The target was the multifunctional methyltransferase subunit TRM112-like protein: MKLLTHNMLTSHVKGVTKGYPLIIKATEVKVNELDFNAQFVSRMIPKLEWPALVQAAEWLGQSQELPDTLIPDYENDEEFLRKVHRVLLEVEVIEGCLQCPESGREFPISKGVPNMLLNEGE

The starting antibody Fv, with its heavy chain (HC) and light chain (LC) each numbered sequentially: VH: QVQLVESGGGLVKPGGSLRLSCAASGFTFSIKDMNWVRQAPGKGLEWVGRIRTEPYGYTTDHAAPVKGRFAISRDDSENTLYLQMNSLKTEDTAVYYCTTIRHVGGKVIYEVLDVWGQGTMVTVSS VL: DIQMTQSPSSLSASVGDRVTITCRAGQSISSYLNWYQQKPGKAPKLLIYAASSLESGVPSRFSGSGSGTDFTLTISSLQREDFATYYCQQSYSLFSFGGGTKVEIK

Predicted complex (target, then binder):
Amino acid sequence: MKLLTHNMLTSHVKGVTKGYPLIIKATEVKVNELDFNAQFVSRMIPKLEWPALVQAAEWLGQSQELPDTLIPDYENDEEFLRKVHRVLLEVEVIEGCLQCPESGREFPISKGVPNMLLNEGE
Amino acid sequence: QVQLVESGGGLVKPGGSLRLSCAASGFTFSIKDMNWVRQAPGKGLEWVGRIRTEPYGYTTDHAAPVKGRFAISRDDSENTLYLQMNSLKTEDTAVYYCTTIRHVGGKVIYEVLDVWGQGTMVTVSS
Amino acid sequence: DIQMTQSPSSLSASVGDRVTITCRAGQSISSYLNWYQQKPGKAPKLLIYAASSLESGVPSRFSGSGSGTDFTLTISSLQREDFATYYCQQSYSLFSFGGGTKVEIK
Repeated sequence: MKLLTHNMLTSHVKGVTKGYPLIIKATEVKVNELDFNAQFVSRMIPKLEWPALVQAAEWLGQSQELPDTLIPDYENDEEFLRKVHRVLLEVEVIEGCLQCPESGREFPISKGVPNMLLNEGE
Repeated sequence: QVQLVESGGGLVKPGGSLRLSCAASGFTFSIKDMNWVRQAPGKGLEWVGRIRTEPYGYTTDHAAPVKGRFAISRDDSENTLYLQMNSLKTEDTAVYYCTTIRHVGGKVIYEVLDVWGQGTMVTVSS
Repeated sequence: DIQMTQSPSSLSASVGDRVTITCRAGQSISSYLNWYQQKPGKAPKLLIYAASSLESGVPSRFSGSGSGTDFTLTISSLQREDFATYYCQQSYSLFSFGGGTKVEIK
């Protein structure tokens, strides 16, 4: 699971209204190099919940790569865009789970894929 | 400048109460799990307890010697950690430190006690 | 709580000596062991995490080894600034510290 995916995931457990961000409980993490695309990263940043990304980076030991708040003029800062690319796209949770912060429901991550399926009555 | 500053220590009689504060600055306090650690004069370090972040519902864990007597809380809007100490005993006499937990990445995620305050002294004596 | 036993409780050494401190966990903690240095009147400082990983800014004369129940901190050539008390700490299940090892000038 990439952190771009985590940033977009929320808990849909019945009755949950504050199911974001999902807690990351990683048991295996991997860094996979990907081709850097400055325009893509720059266009994605305004669509992100930045505080949730910073929290996720902290859980994965990557908090030193990102500032707590967005820097001014980040579109022209290639060093910053490369750090966001690394955290957002190259760091992957391979094994573990995501936990709903309200209900405590755990969603397994296996082979890098979170299973967000709910059972009947959830 | 990342900093933790404890305060509220002092002299208290056995059976008394005291509240410690820990003021955080220079980092995002709200994303950090926090600890209290104590050290009796001339003795070793002893973990006291932990408080989780908002996604965990601010849940707490305490070491057995203080469970039911001490309560940990936090105010993320004020960047402040608290330790409420009740039913104090002479064996609670120590310097009390607040600390952050940092996750350290790799294939497996590890936890370290990263930022430490300078401590505040609590003396429990008749 | 996981009991952590440190040995020795104190030792005397000279500048340039090789110093070895041991830590034993009451159960297997895999590699979830950290080492801290504390100087008098100061807060502890992280040296080693994950049993053997050196914290940034820590001199390379510090090294850690072990897994499971038995762990070692080694200072290859003791310096004047290394006279301090050293603590192991498990992070496998919450936290607990060893009793400490005071390294004193001979």

All structures and effects described here were computed from predicted models of the interface, not measured.

## Step 1: HC 31 and 108

With I to L at HC position 31 and V to T at position 108, the binder was predicted to bind far worse than the starting design. I31, in CDR-H1, had packed against Q55 and E58 on a target helix, while V108, in CDR-H3, only grazed target T27. Conservative as both mutations looked, the variant could not be placed reliably on the target. Leucine's different branching may have fitted the helix less well, though neither mutation was tested alone.

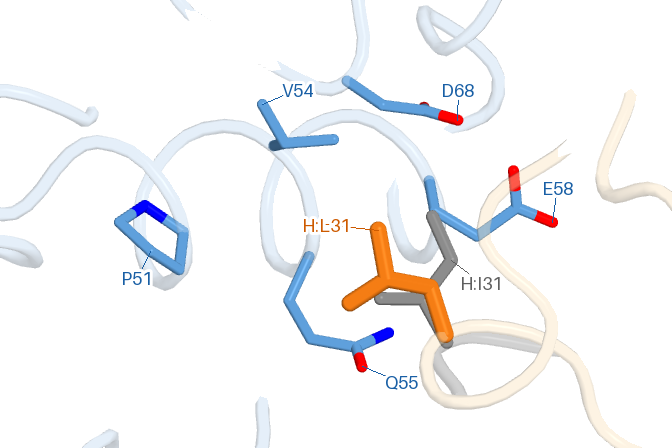
I to L at HC position 31 near target Q55 and E58, with the old side chain gray, the new one orange and target residues blue. Dashes in these pictures mark polar contacts in a single prediction; the discussion ignores those that don't recur across predictions.

## Step 2: HC 103 and 109

Once H to Y at HC position 103 and I to R at position 109 were present, the predicted hold on the target loosened greatly. In CDR-H3, H103 had hydrogen-bonded to target E58 and packed against W59, and I109 had rested on target V29 and L60. No dependable pose emerged. Tyrosine may have been too long to reproduce histidine's bonds, and arginine brought a charge to a hydrophobic patch.

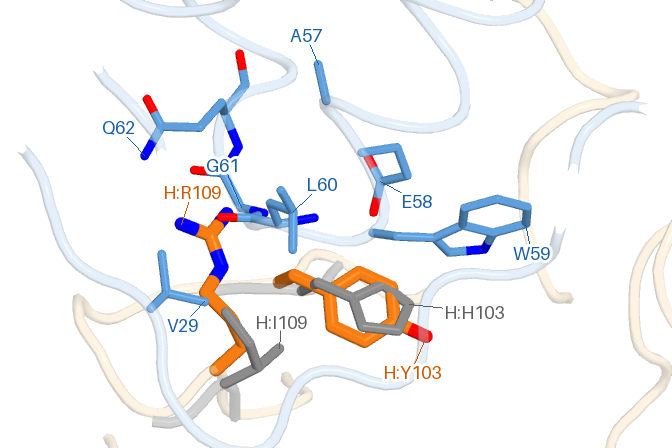
H to Y at HC position 103 and I to R at 109, overlaid on the earlier pose near target V29, E58, W59 and L60.

## Step 3: HC 55 and 56

The mutant with P to A at HC position 55 and Y to M at position 56 showed sharply diminished binding in the prediction. These CDR-H2 residues had both packed against target I23, with P55 also meeting W59. The variant's placement was uncertain. Giving up both rings may have cost nonpolar packing as well as the rigidity that proline lends a loop.

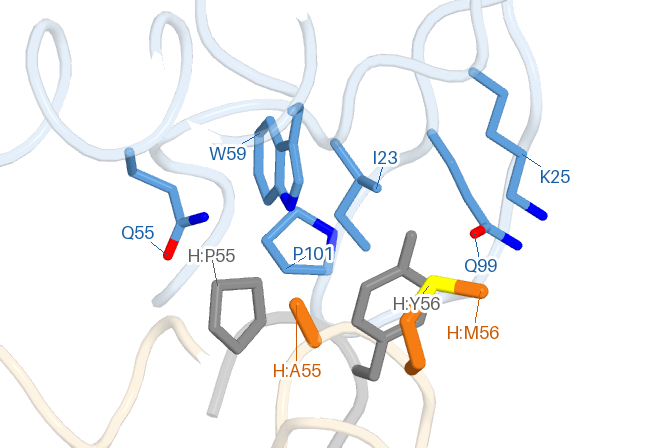
P to A at HC position 55 and Y to M at 56, near target I23 and W59.

## Step 4: HC 55 and 109

Incorporating P to F at HC position 55 and I to F at position 109 greatly reduced the predicted affinity. Both sites faced hydrophobic target surface, I23 and W59 for the first and V29 and L60 for the second, yet the phenylalanines gave no credible complex. I took this to mean that shape mattered as well as hydrophobicity at one or both sites.

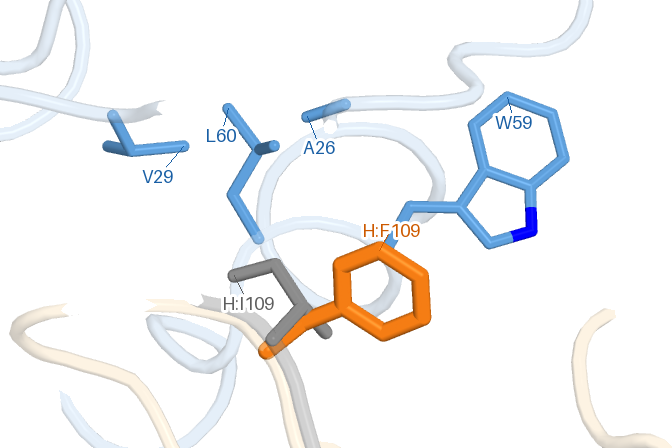
I to F at HC position 109, overlaid on the earlier pose near target V29 and L60.

## Step 5: HC 28 and 53

T to H at HC position 28, together with T to R at position 53, strongly disfavored binding in the model. T28 had hydrogen-bonded to target D68, and T53 had sat just within reach of target Q55. The binder no longer docked convincingly. Crowding by either larger side chain was possible, but the contacts did not settle it.

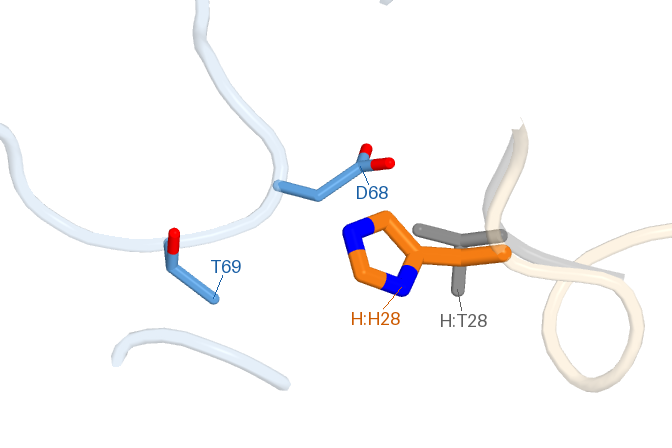
T to H at HC position 28, overlaid on the earlier pose beside target D68 and T69.

## Step 6: HC 105 and 107

With G to T at HC position 105 and K to A at position 107, the binder was predicted to bind better, and this became the running best. G105 had only skimmed target L60, whereas threonine hydrogen-bonded to target Q62 and the backbone of L60 and G61. A107 gave up lysine's packing against target E28 but kept the main-chain hydrogen bond to V29, on a target strand. Nearby, HC H103 traded a bond from its own backbone for one to the backbone of target E58. The new threonine hydroxyl offered a plausible explanation, though the mutations were not separated.

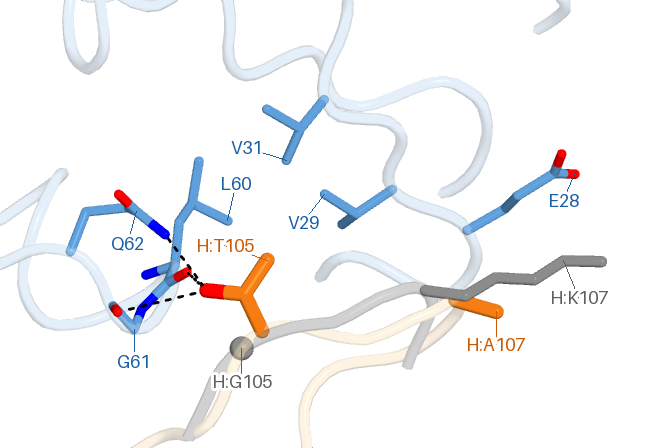
G to T at HC position 105 and K to A at 107, near target E28, V29, L60, G61 and Q62.

## Step 7: HC 105 and 107 again

When T to R at HC position 105 and A to V at position 107 were present, the modelled grip became far looser than that of the running best. The complex was too uncertain to read contacts from. Arginine removed the hydroxyl facing target L60, G61 and Q62, and valine, which branches close to the backbone, may have disturbed the main-chain pairing with target V29.

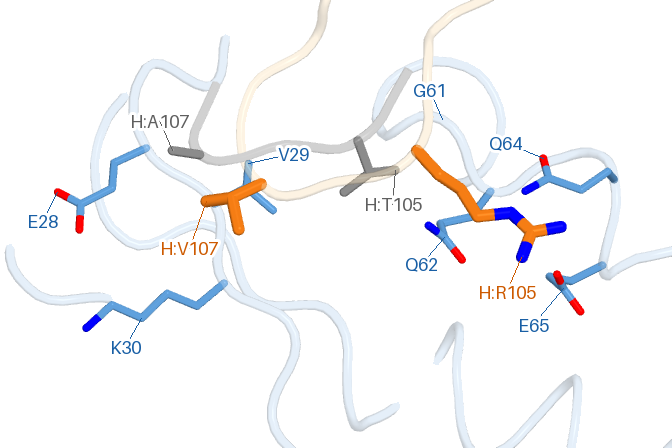
T to R at HC position 105 and A to V at 107, overlaid on the earlier pose near target V29, G61 and Q62.

## Step 8: HC 28 and 56

In the mutant carrying T to A at HC position 28 and Y to V at position 56, predicted binding was roughly preserved, and the running best stood. By then T28 merely packed against target D68, which alanine also did. V56 kept tyrosine's contact with target I23 but lost the one with W59. Neither the hydroxyl at 28 nor the ring at 56 seemed essential, which cast more suspicion on the loss of proline in step 3.

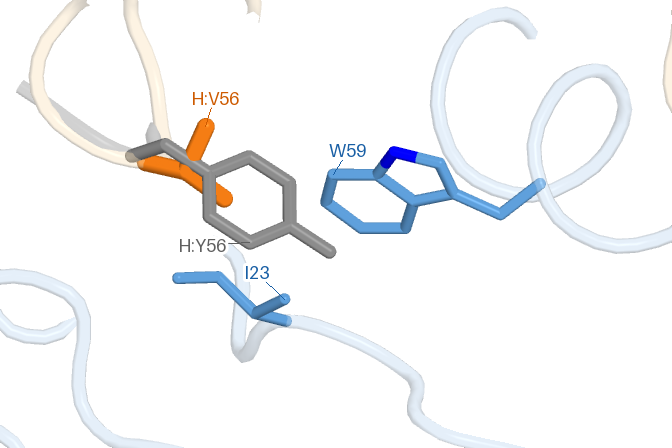
Y to V at HC position 56, beside target I23 and W59.

## Step 9: HC 30 and 107

Incorporating S to R at HC position 30 and A to G at position 107 gave a large boost in predicted affinity and a new running best. Serine had hardly reached target Q55. Arginine packed against target P51, hydrogen-bonded to its backbone and formed a salt bridge with D68, using both its length and its charge. G107 retained the main-chain bond to target V29.

Elsewhere, HC T53 gained a hydrogen bond to target Q55, and HC H103 packed against target E58 and returned to bonding it through its own backbone, while HC T105 lost its hydrogen bonds. Arginine looked the likelier source of the gain, but glycine could also have helped the loop settle.

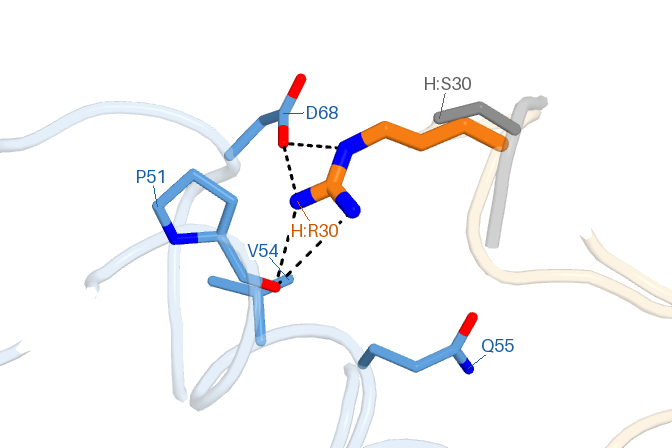
S to R at HC position 30, near target P51, Q55 and D68.

## Step 10: HC 103 and 107

H to F at HC position 103, paired with G to N at position 107, was computed to strongly disfavor binding. Phenylalanine still packed against target E58 and W59 but made none of histidine's hydrogen bonds to E58. N107 kept the main-chain link to target V29, and HC T105 picked up packing on V29 and bonds to target L60 and Q62, without rescuing the variant. This suggested that position 103 needed histidine's polar nitrogens as well as a ring, although asparagine may have shared the blame.

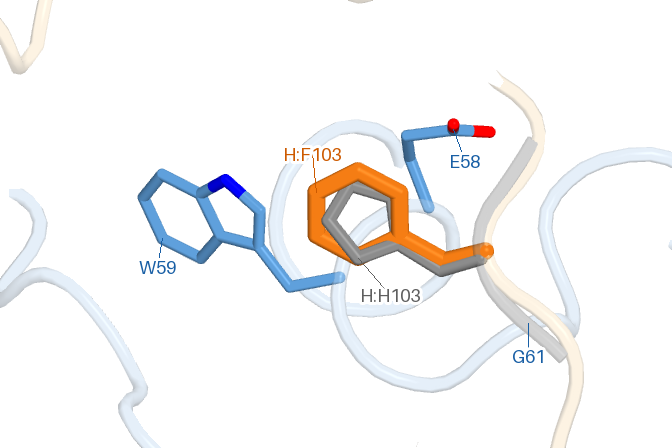
H to F at HC position 103, beside target E58 and W59.

## Step 11: HC 103 and 105

With H to F at HC position 103 and T to G at position 105, the binder was expected to bind far worse. This time no trustworthy pose was found. T105 had only brushed target V29, L60 and Q62 in the running best, and glycine had served there at the start, so the likelier cause was again the loss of histidine's bonding to target E58.

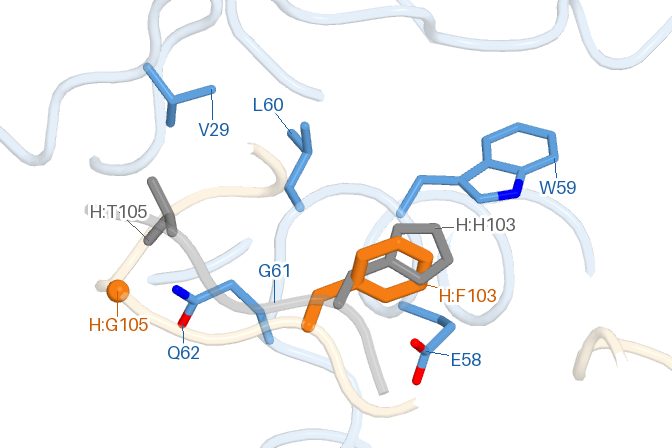
H to F at HC position 103 and T to G at 105, overlaid on the earlier pose near target E58, W59, L60 and Q62.

## Step 12: HC 32 and 103

With K to T at HC position 32 and H to I at position 103 present, the predicted hold slackened severely. K32 had packed against target E58 and formed a salt bridge with it, complementing the hydrogen bonds from H103. The variant had no well-defined binding mode, perhaps because that carboxylate had lost its charged and polar partners at once.

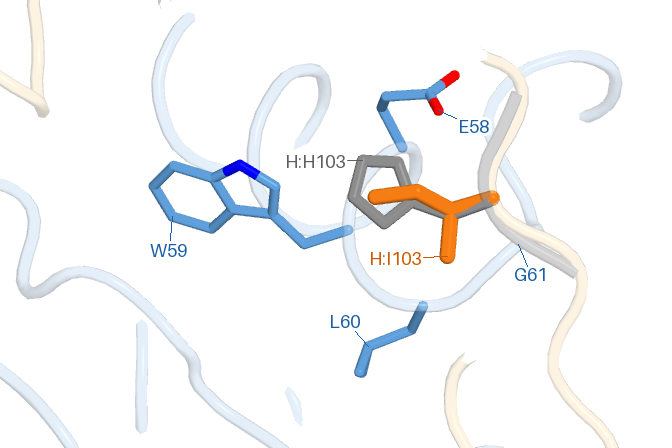
H to I at HC position 103, overlaid on the earlier pose beside target E58 and W59.

## Step 13: HC 107 and 109

The mutant with G to Y at HC position 107 and I to V at position 109 had diminished predicted binding. Tyrosine lost the main-chain bond to target V29 and lay only loosely along T27 to V29. The shorter valine gave up isoleucine's packing on target V29 and L60, keeping just glancing contacts. HC T105 gained packing on target V29 and a bond to the L60 backbone, but that apparently could not offset these losses.

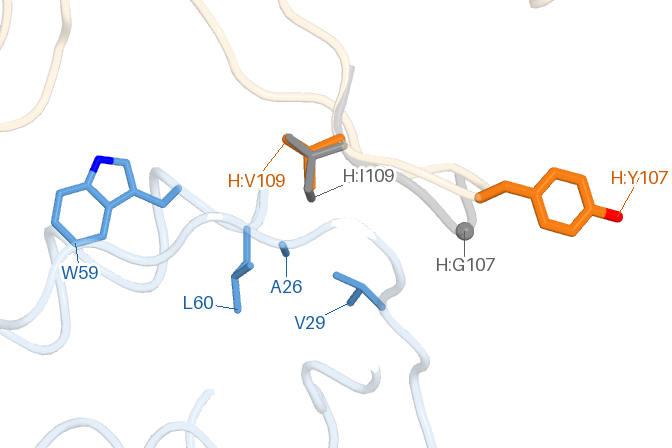
G to Y at HC position 107 and I to V at 109, near target A26, V29, W59 and L60.

## Step 14: HC 30 and 101

Incorporating R to I at HC position 30 and I to E at position 101 cut the predicted affinity steeply, leaving no reliable pose. Isoleucine could supply neither arginine's salt bridge to target D68 nor its hydrogen bond to P51. I101, in CDR-H3, had sat at the fringe of target E58, so a glutamate there may have added charge repulsion.

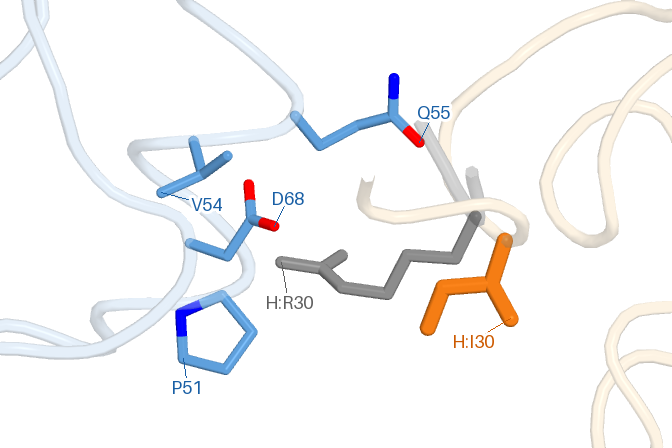
R to I at HC position 30, near target P51 and D68.

## Step 15: HC 31 and 107

I to Y at HC position 31, combined with G to Y at position 107, heavily disfavored binding in the prediction. I31 had nestled against target V54, Q55 and E58, with its backbone hydrogen-bonded to Q55, while G107 had paired with target V29. The variant could not be positioned with confidence. Tyrosine at 107 had still allowed a pose in step 13, so the bulky ring at 31 probably added to the damage.

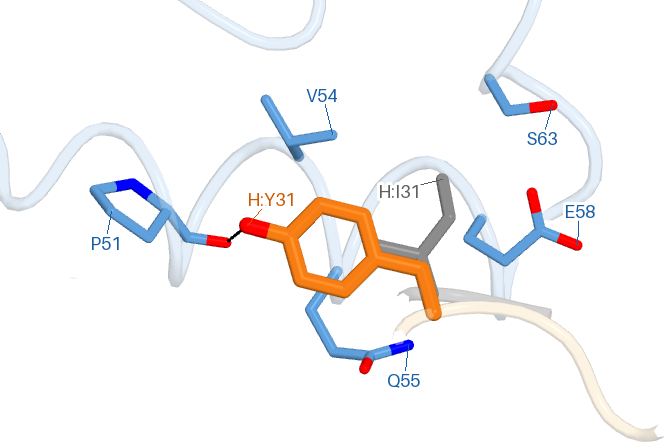
I to Y at HC position 31, near target V54, Q55 and E58.

## Step 16: HC 30 and 53

With R to L at HC position 30 and T to L at position 53, the binder was predicted to bind far worse, and its orientation was unresolved. R30 had engaged target P51 and D68, and T53 had hydrogen-bonded to target Q55. Leucine side chains can form neither hydrogen bonds nor salt bridges, which plausibly left this polar patch unsatisfied.

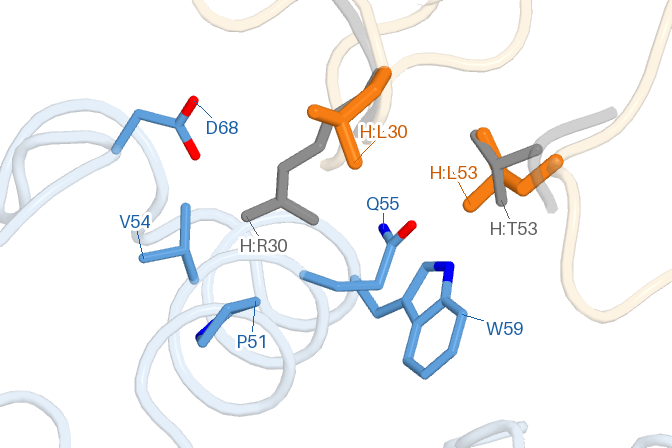
R to L at HC position 30 and T to L at 53, overlaid on the earlier pose near target P51, Q55 and D68.

## The overall best and what the target favored

The best design was the one from step 9: VH: QVQLVESGGGLVKPGGSLRLSCAASGFTFRIKDMNWVRQAPGKGLEWVGRIRTEPYGYTTDHAAPVKGRFAISRDDSENTLYLQMNSLKTEDTAVYYCTTIRHVTGGVIYEVLDVWGQGTMVTVSS VL: DIQMTQSPSSLSASVGDRVTITCRAGQSISSYLNWYQQKPGKAPKLLIYAASSLESGVPSRFSGSGSGTDFTLTISSLQREDFATYYCQQSYSLFSFGGGTKVEIK

It carried S to R at HC position 30, G to T at position 105 and K to G at position 107, with the LC unchanged. It had a confidently modelled interface and was predicted to bind far better than the start.

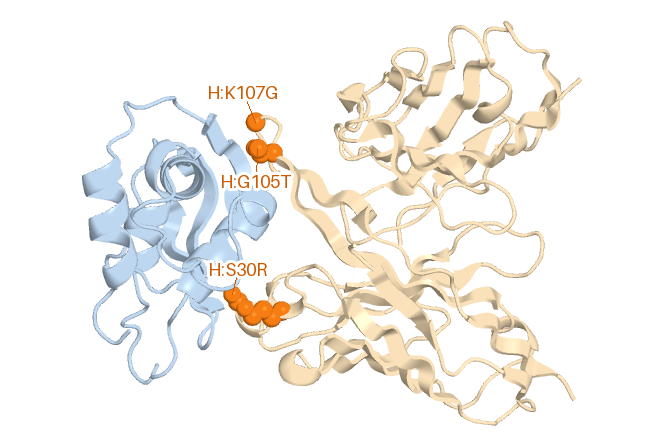
The final complex, with the target pale blue, the binder pale orange and side chains that differ from the start as orange spheres.

The HC carried the interface. The predictions favored long, positive side chains facing the target's acids, with HC R30 reaching D68 and HC K32 reaching E58. They also favored histidine at HC 103 to bond with target E58 while packing on W59, and a small hydroxyl at HC 53 for target Q55. Nonpolar contacts seemed to depend on fit: HC I31 against the helix at target V54 to E58, HC P55 against target I23 and W59, and HC I109 against target V29 and L60. HC 107 bonded to target V29 through its backbone, and the best designs had glycine or alanine there. HC 28 and 56 tolerated smaller residues.

Since every mutation came paired with another, these preferences remained inferences. The predictions argued against stripping the polar partners from target E58 and D68, putting an acid near E58, reshaping or charging the nonpolar contacts, and placing large aromatic rings at HC 31, 55, 107 or 109.